# Editing a nanobody against an ArsR family transcriptional regulator

The target is an ArsR family transcriptional regulator from Gammaproteobacteria, or possibly one domain of it. The binding site is mostly helical, with adjoining loops and a short piece of strand, and it mixes hydrophobic, polar and charged side chains.

Target sequence: MDSLTVCKALADDTRLCVLLLLLERGELCVCDLMDVLILSQPKVSRHLAMLRNADLVCSERRGQWMYYRLDPNLPAWVTSMLQAATQGYVARMQELTINSDNGGQPCCQTAC

Starting binder, a nanobody of 112 residues: EVQLVESGGGLVQAGGSLRLSCVASGITIENLFMAWYRQPPGNERDWVATIGGEYISYADSVKGRFTVSRDNAKNTLYLQMNSLEPEDTATYYCWDPQRYIWGQGTLVTVSS

Here is the predicted structure of the unmutated complex.
Amino acid sequence: MDSLTVCKALADDTRLCVLLLLLERGELCVCDLMDVLILSQPKVSRHLAMLRNADLVCSERRGQWMYYRLDPNLPAWVTSMLQAATQGYVARMQELTINSDNGGQPCCQTAC
Amino acid sequence: EVQLVESGGGLVQAGGSLRLSCVASGITIENLFMAWYRQPPGNERDWVATIGGEYISYADSVKGRFTVSRDNAKNTLYLQMNSLEPEDTATYYCWDPQRYIWGQGTLVTVSS
Repeated sequence: MDSLTVCKALADDTRLCVLLLLLERGELCVCDLMDVLILSQPKVSRHLAMLRNADLVCSERRGQWMYYRLDPNLPAWVTSMLQAATQGYVARMQELTINSDNGGQPCCQTAC
Repeated sequence: EVQLVESGGGLVQAGGSLRLSCVASGITIENLFMAWYRQPPGNERDWVATIGGEYISYADSVKGRFTVSRDNAKNTLYLQMNSLEPEDTATYYCWDPQRYIWGQGTLVTVSS
């Protein structure tokens, strides 16, 4: 995993939001991400595939739903970049938090 | 070996206050992203709050009533819960999302 590959994966509002939400929440399913980001499933799934191909996230199927989390083997320098990025995205993350509190979350249940 | 141990739960009347503690061992929590979750009886775990460096975020349901903080000298994460409601009844967990480590939980019961 090199710095350029990581920077390219982060250079998109949707992908950055996904990564920072997973840092904040630990684990989210595709339906949670659709609701929070106000995006269609195909668009969310495309960005998740890009993040998985960059080895930034891992996934687990639980029944009919896919759950995502930050890859547990991420190098410390990658997690440090994501943590620092939260400071530059506070307003955006507050916006996402408001959107995410509107209802129950039936698909989030277990860990990767 | 990393461990998170919650304490401070108990029975409290509606409108009351409790402070939960999470003592970490095997890691230094200063500037790490740490979170509080809760699991109401018969329900899934819900995100409550996250703290990381200067970043702090709350679920809307607890905003203004709960405060997350940490004491770096004691390597301890806190959740101050004020104006408690029966809906706050849950087992509360602290969480290290990067290492995917949960504490054992501490039960909070809020009676009407």

Nothing here is measured in a lab: structures and outcomes alike are computed. Numbering runs sequentially along each chain, with no antibody scheme.

At the start, binder F33 in CDR1 rests on target L23 and T86, and framework W47 lies against target R25. In CDR2, T50 touches target E24, while Y55 hydrogen bonds to E24 and covers target T86, V90 and M93. In CDR3, Y100 hydrogen bonds to target E27.

Every edit is to the binder. Each variant is built from, and compared with, the best design so far, called the parent sequence.

## Y55E and P97R

My read on Y55E with P97R is a probable loss in predicted affinity. Glutamate removes the CDR2 ring and puts a negative charge near target E24, while arginine replaces a CDR3 proline that grazes target L23 and G26. The variant cannot be placed reliably, and either edit could be responsible.

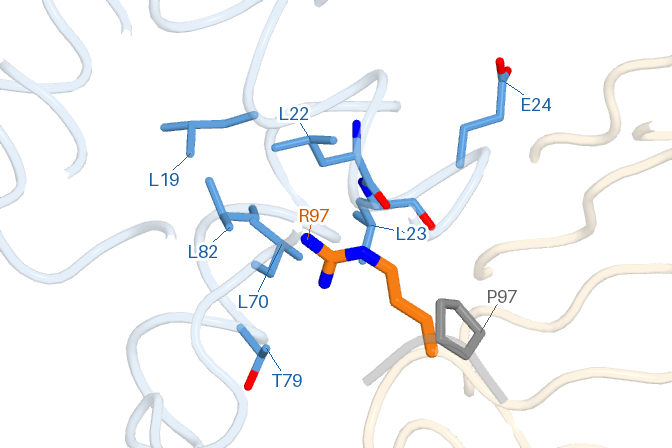
P97R overlaid on the earlier pose near target L19, L22, L23, E24, L70, T79 and L82, with the old side chain gray, the new one orange and target residues blue. Dashes in these pictures mark polar contacts in a single prediction; the text follows the consensus of the predictions, so the two can differ.

## F33W

The predicted interface with F33W is likely worse than that of the parent sequence. Phenylalanine sits against target L23 and T86, where the larger indole may not fit, though there is no dependable pose to confirm this.

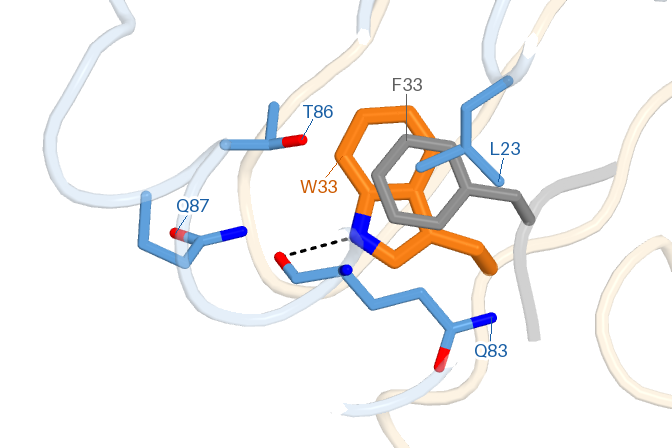
F33W beside target L23, Q83, T86 and Q87.

## N31T

With N31T, the modelled association seems to deteriorate. This CDR1 asparagine only brushes target Q83, and the variant's placement is uncertain, so the contacts do not explain the loss.

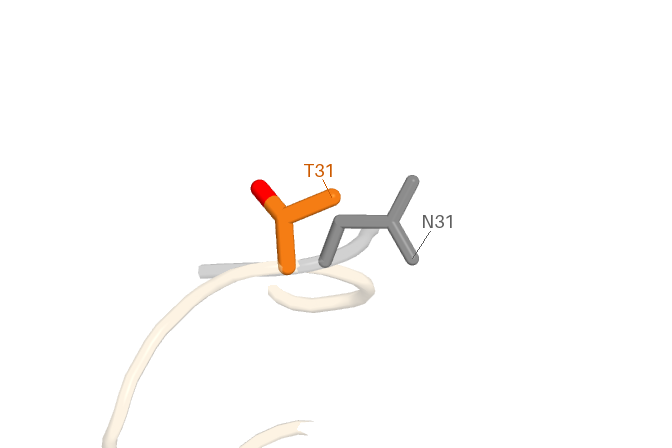
N31T, with no target residue near enough to draw.

## S57R and Q98L

Introduced together, S57R and Q98L are a large improvement for predicted binding. In CDR2, serine hardly reaches target E24. Arginine forms a salt bridge with it, lies along target M93 and Q94, and hydrogen bonds to the M93 backbone, despite the like charge of target R25 nearby.

In CDR3, glutamine has no steady partner, whereas leucine settles on target L23 and T79. Binder W95 also gains a hydrogen bond to the target R25 backbone. Charge pairing and hydrophobic burial may both contribute, and both edits enter the parent sequence.

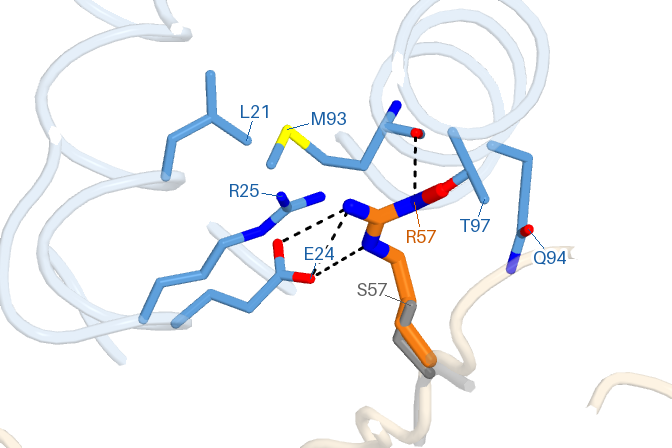
S57R among target L21, E24, R25, M93, Q94 and T97.

## N31S and A59K

N31S with A59K probably makes no real difference to predicted affinity. Serine skims target Q83 as asparagine does, and position 59 in CDR2 has no lasting contact as alanine or lysine. Neither edit is kept.

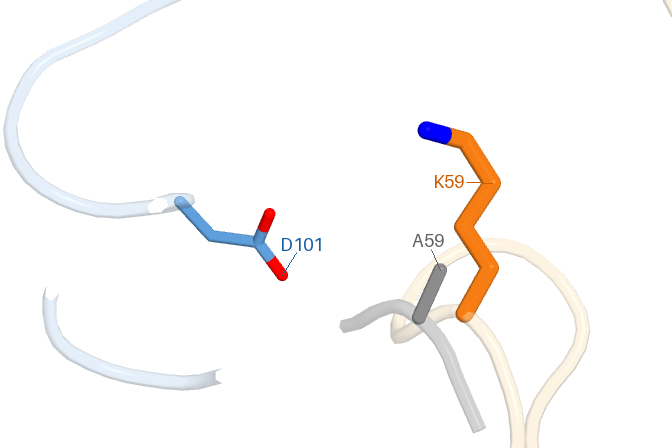
A59K with target D101.

## Y100W

The computed interface with Y100W is likely equal to that of the parent sequence. Tyrosine lies on target E27 and R69 and hydrogen bonds to R69 and the G26 backbone; tryptophan covers all three without those bonds. The CDR2 backbone gains hydrogen bonds to target Q87 and Q94, while binder W95 loses its own. The trade appears even, and the parent sequence stays.

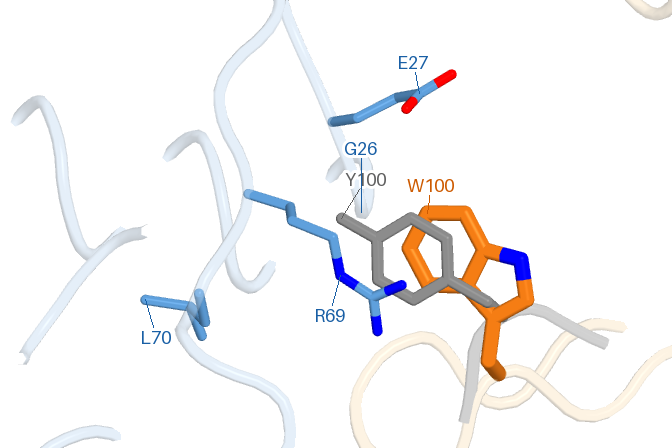
Y100W beside target G26, E27, R69 and L70.

## L98T

With L98T, the predicted association seems to weaken. Leucine fits against target L23 and T79, but the shorter, more polar threonine only grazes L23 and R69. This single edit suggests that leucine's hydrophobic reach matters in its own right.

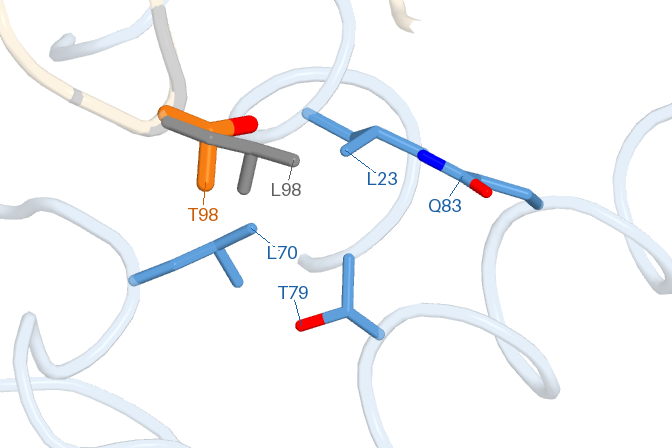
L98T near target L23, L70, T79 and Q83.

## M34I and R57S

Together, M34I and R57S are a setback for predicted binding. Position 34 in CDR1 has no steady contact either way. Serine 57 hydrogen bonds to target E24 and T97 but gives up the salt bridge and the contacts with M93 and Q94, and binder W95 loses its hydrogen bond. Losing arginine is the likelier cause, though this pair cannot establish that.

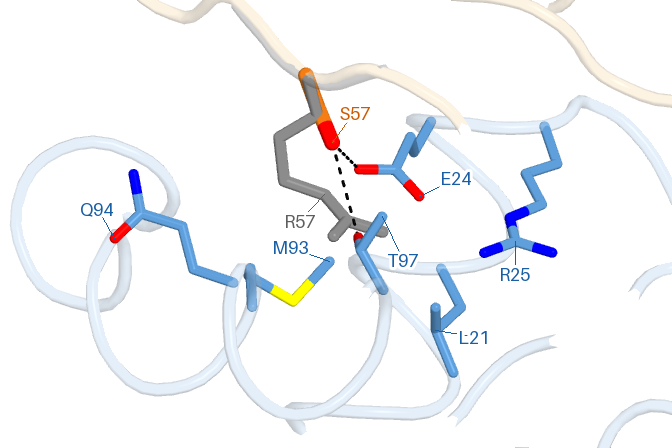
R57S with target L21, E24, R25, M93, Q94 and T97.

## E54N and R57S

I read E54N with R57S as a probable drop in predicted affinity. Position 54 in CDR2 loses its faint touch on target Q87, and serine 57 offers only a hydrogen bond to target E24. The binder shifts, losing its W95 bond to target R25 and its Y100 packing against target E27.

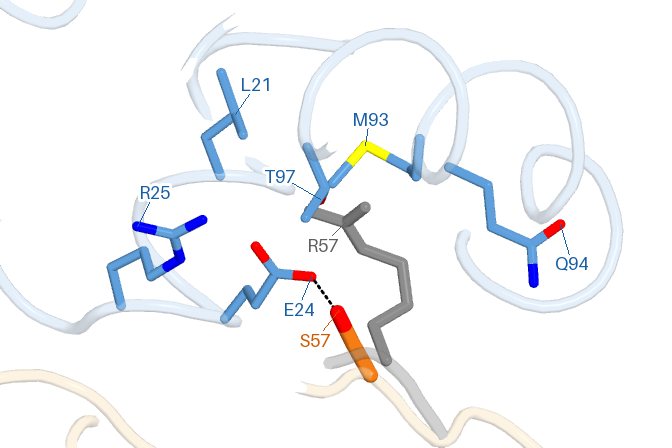
R57S near target L21, E24, R25, M93, Q94 and T97.

## P97D and L98R

The modelled interface with P97D and L98R is likely far worse than that of the parent sequence. Proline lightly borders target L23 through G26, and leucine covers L23 and T79. No reliable pose emerges, but charged groups plausibly suit this partly hydrophobic patch poorly, and removing proline may loosen CDR3.

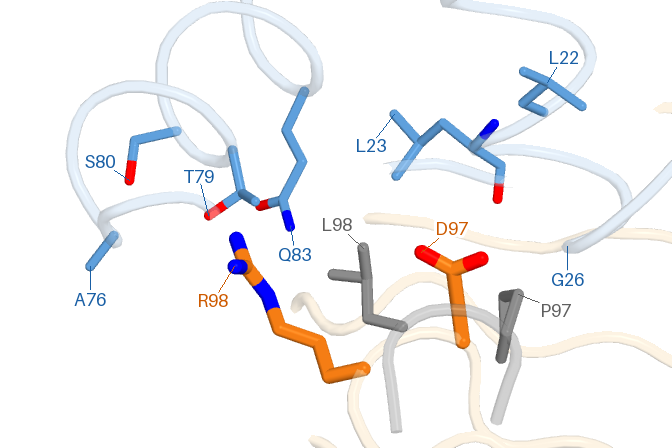
P97D and L98R overlaid on the earlier pose, with target L22, L23, G26, A76, T79, S80 and Q83.

## T50A and A59D

With T50A and A59D, the computed association seems to deteriorate. Threonine presses against target E24 and hydrogen bonds to its backbone; alanine lacks the hydroxyl and scarcely reaches it. Aspartate 59 finds no steady partner. Binder F33 and G52 gain contacts while W95 and Y100 lose some, so the missing hydroxyl is only one possible cause.

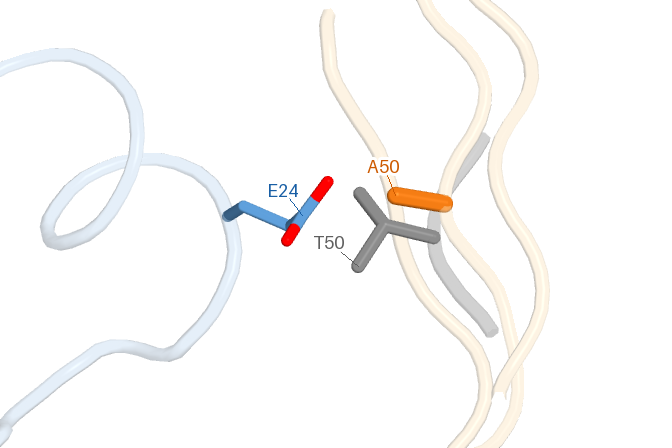
T50A beside target E24.

## F33Y and Y55F

In this binder, F33Y with Y55F is a setback for expected binding. Tyrosine 33 stays on target L23 and T86 and adds E24. Phenylalanine 55 still lies on target E24 and M93 but cannot hydrogen bond to E24, and binder T50 and W47 also lose contacts with that glutamate. A looser hold on E24 may explain the result.

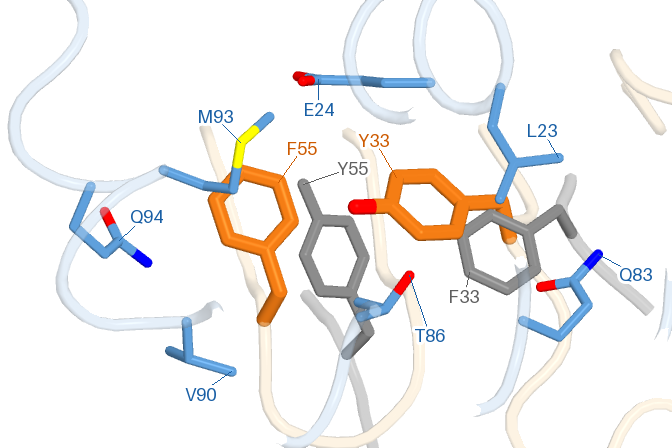
Y55F and F33Y among target L23, E24, Q83, T86, V90, M93 and Q94.

## T50I and R57L

My read on T50I with R57L is probably a large loss in predicted affinity. Both original residues make polar contacts with target E24, which neither hydrocarbon side chain can reproduce. This may leave E24 poorly satisfied, although the variant yields no trustworthy pose.

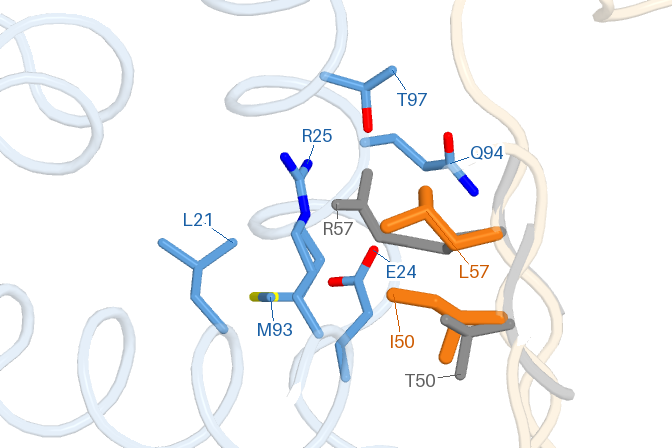
R57L and T50I overlaid on the earlier pose, with target L21, E24, R25, M93, Q94 and T97.

## F33H and Y100W

The predicted interface with F33H and Y100W is likely better than that of the parent sequence. Histidine keeps phenylalanine's contacts with target L23, Q83 and T86, and tryptophan again trades hydrogen bonds for coverage of target G26, E27 and R69. Binder E44 gains a hydrogen bond to target Q109, and the G52 backbone gains one to target Q87.

Since Y100W alone is neutral, histidine seems to make the difference, by itself or with tryptophan. Its smaller, polar ring may suit Q83 and T86. Both edits are carried forward.

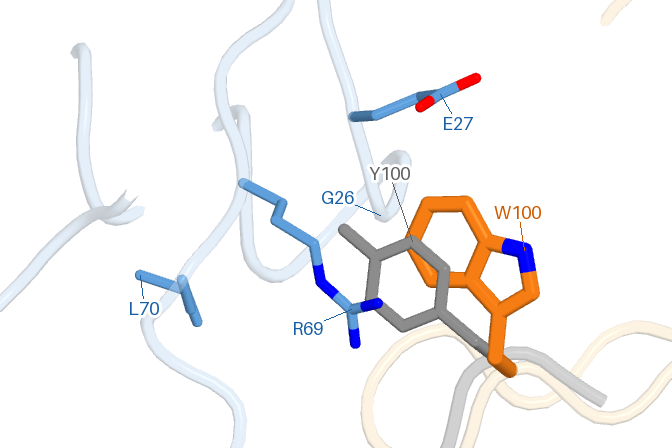
Y100W with target G26, E27, R69 and L70.

## A35L and I56G

With A35L and I56G, the modelled association seems to deteriorate sharply. In CDR1, alanine just reaches target E24, whereas leucine presses on target R25. In CDR2, glycine loses isoleucine's backbone hydrogen bond to target Q94. The binder moves, also giving up bonds to target Q87 and Q109. Added bulk, a floppier loop or both could be responsible.

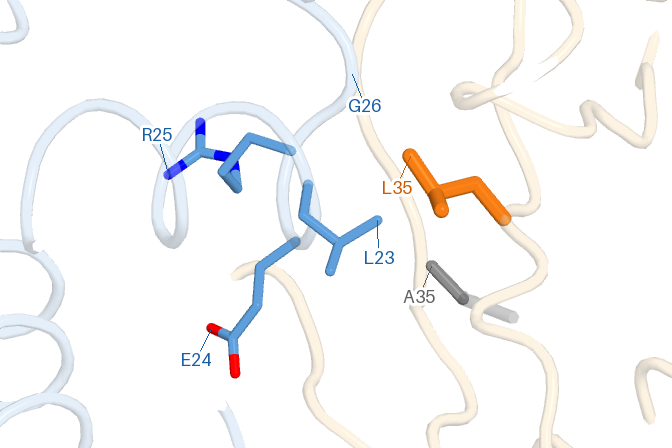
A35L beside target L23, E24, R25 and G26.

## W95F

Introduced alone, W95F is an improvement for predicted binding. This CDR3 tryptophan hydrogen bonds to the target R25 backbone, while phenylalanine rests on target G26. The smaller ring may fit the target loop well enough to outweigh the lost bond. The edit joins the parent sequence.

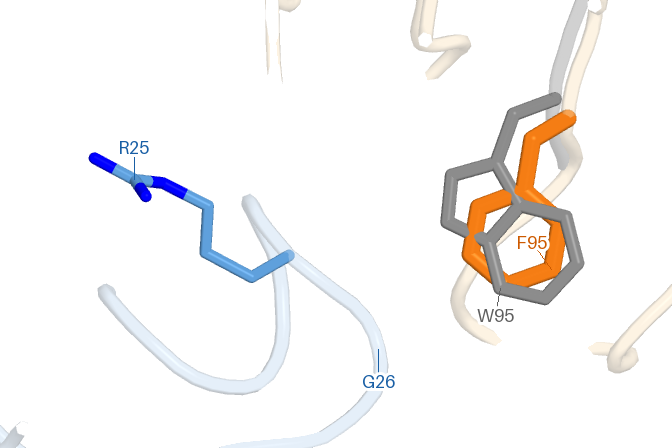
W95F beside target R25 and G26.

## R57S

I read R57S as a probable loss in predicted affinity. Serine hydrogen bonds to target E24, but the salt bridge, the packing along target M93 and Q94, and the bonds to the M93 and L96 backbones all disappear. With no companion edit, this is the clearest evidence for arginine, whose length and charge probably both count.

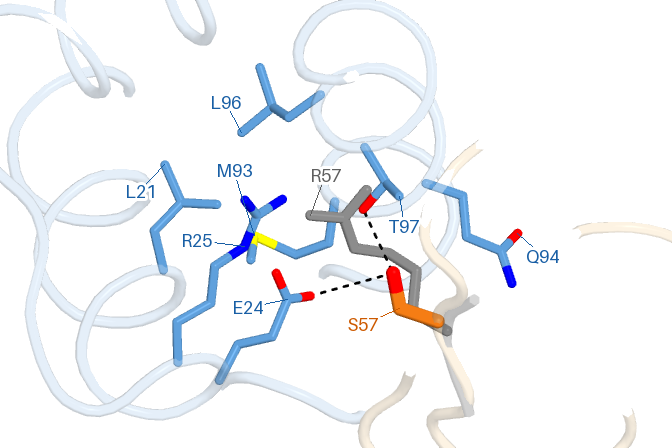
R57S amid target L21, E24, R25, M93, Q94, L96 and T97.

## L32R and Y55S

The computed interface with L32R and Y55S is likely far worse than that of the parent sequence. Position 32 in CDR1 loses only a glancing contact with target Q83. Serine 55 retains none of tyrosine's contacts with target E24, T86, Q87, V90 and M93. The pose changes and neighboring CDR2 backbone bonds break, making the missing ring the likelier cause.

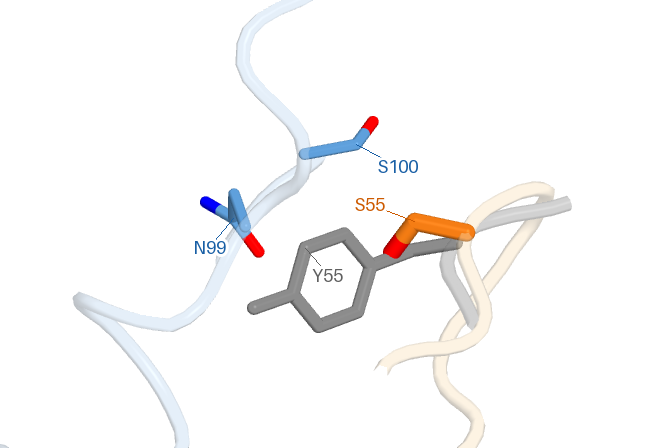
Y55S with the old binder overlaid on the new pose, near target N99 and S100.

## G52K and P97I

With G52K and P97I, the predicted association seems to weaken greatly. The glycine backbone in CDR2 hydrogen bonds to target Q87, and proline now rests on target E24. Both residues have unusual backbone preferences, so either replacement could reshape a loop, but no reliable pose shows how.

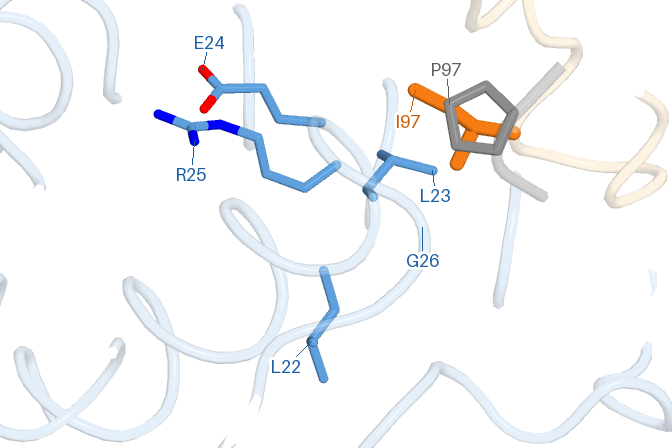
P97I overlaid on the earlier pose, with target L22, L23, E24, R25 and G26.

## The final design and what the target wants

The best design carries F33H, S57R, W95F, Q98L and Y100W. Its interface is modelled confidently, and its predicted binding is far better than at the start.

Final sequence: EVQLVESGGGLVQAGGSLRLSCVASGITIENLHMAWYRQPPGNERDWVATIGGEYIRYADSVKGRFTVSRDNAKNTLYLQMNSLEPEDTATYYCFDPLRWIWGQGTLVTVSS

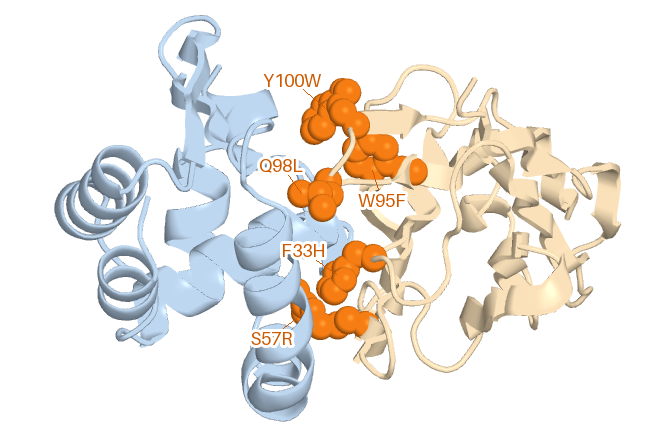
The final complex, with the target pale blue, the binder pale orange and side chains that differ from the start as orange spheres.

The predictions favor a binder that surrounds target E24 with polar partners: threonine at 50, tyrosine at 55 and arginine at 57. The last two also lie along the target helix around M93, while the CDR2 backbone bonds to target Q87 and Q94. Framework Y37 and W47 add support at target R25.

Beside target L23, they favor hydrophobic leucine at binder position 98 and a compact ring at 33, with histidine faring best in the company of W100. Against the target loop at G26, phenylalanine is preferred to tryptophan at 95, while tyrosine and tryptophan both serve at 100.

They disfavor serine at 57, threonine at 31 or 98, and tryptophan at 33. Paired edits, where blame is less certain, also argue against removing the polar groups at 50 and 55, placing charges at 97 and 98, enlarging A35, or replacing binder G52, I56 and P97, which may hold the loops in shape.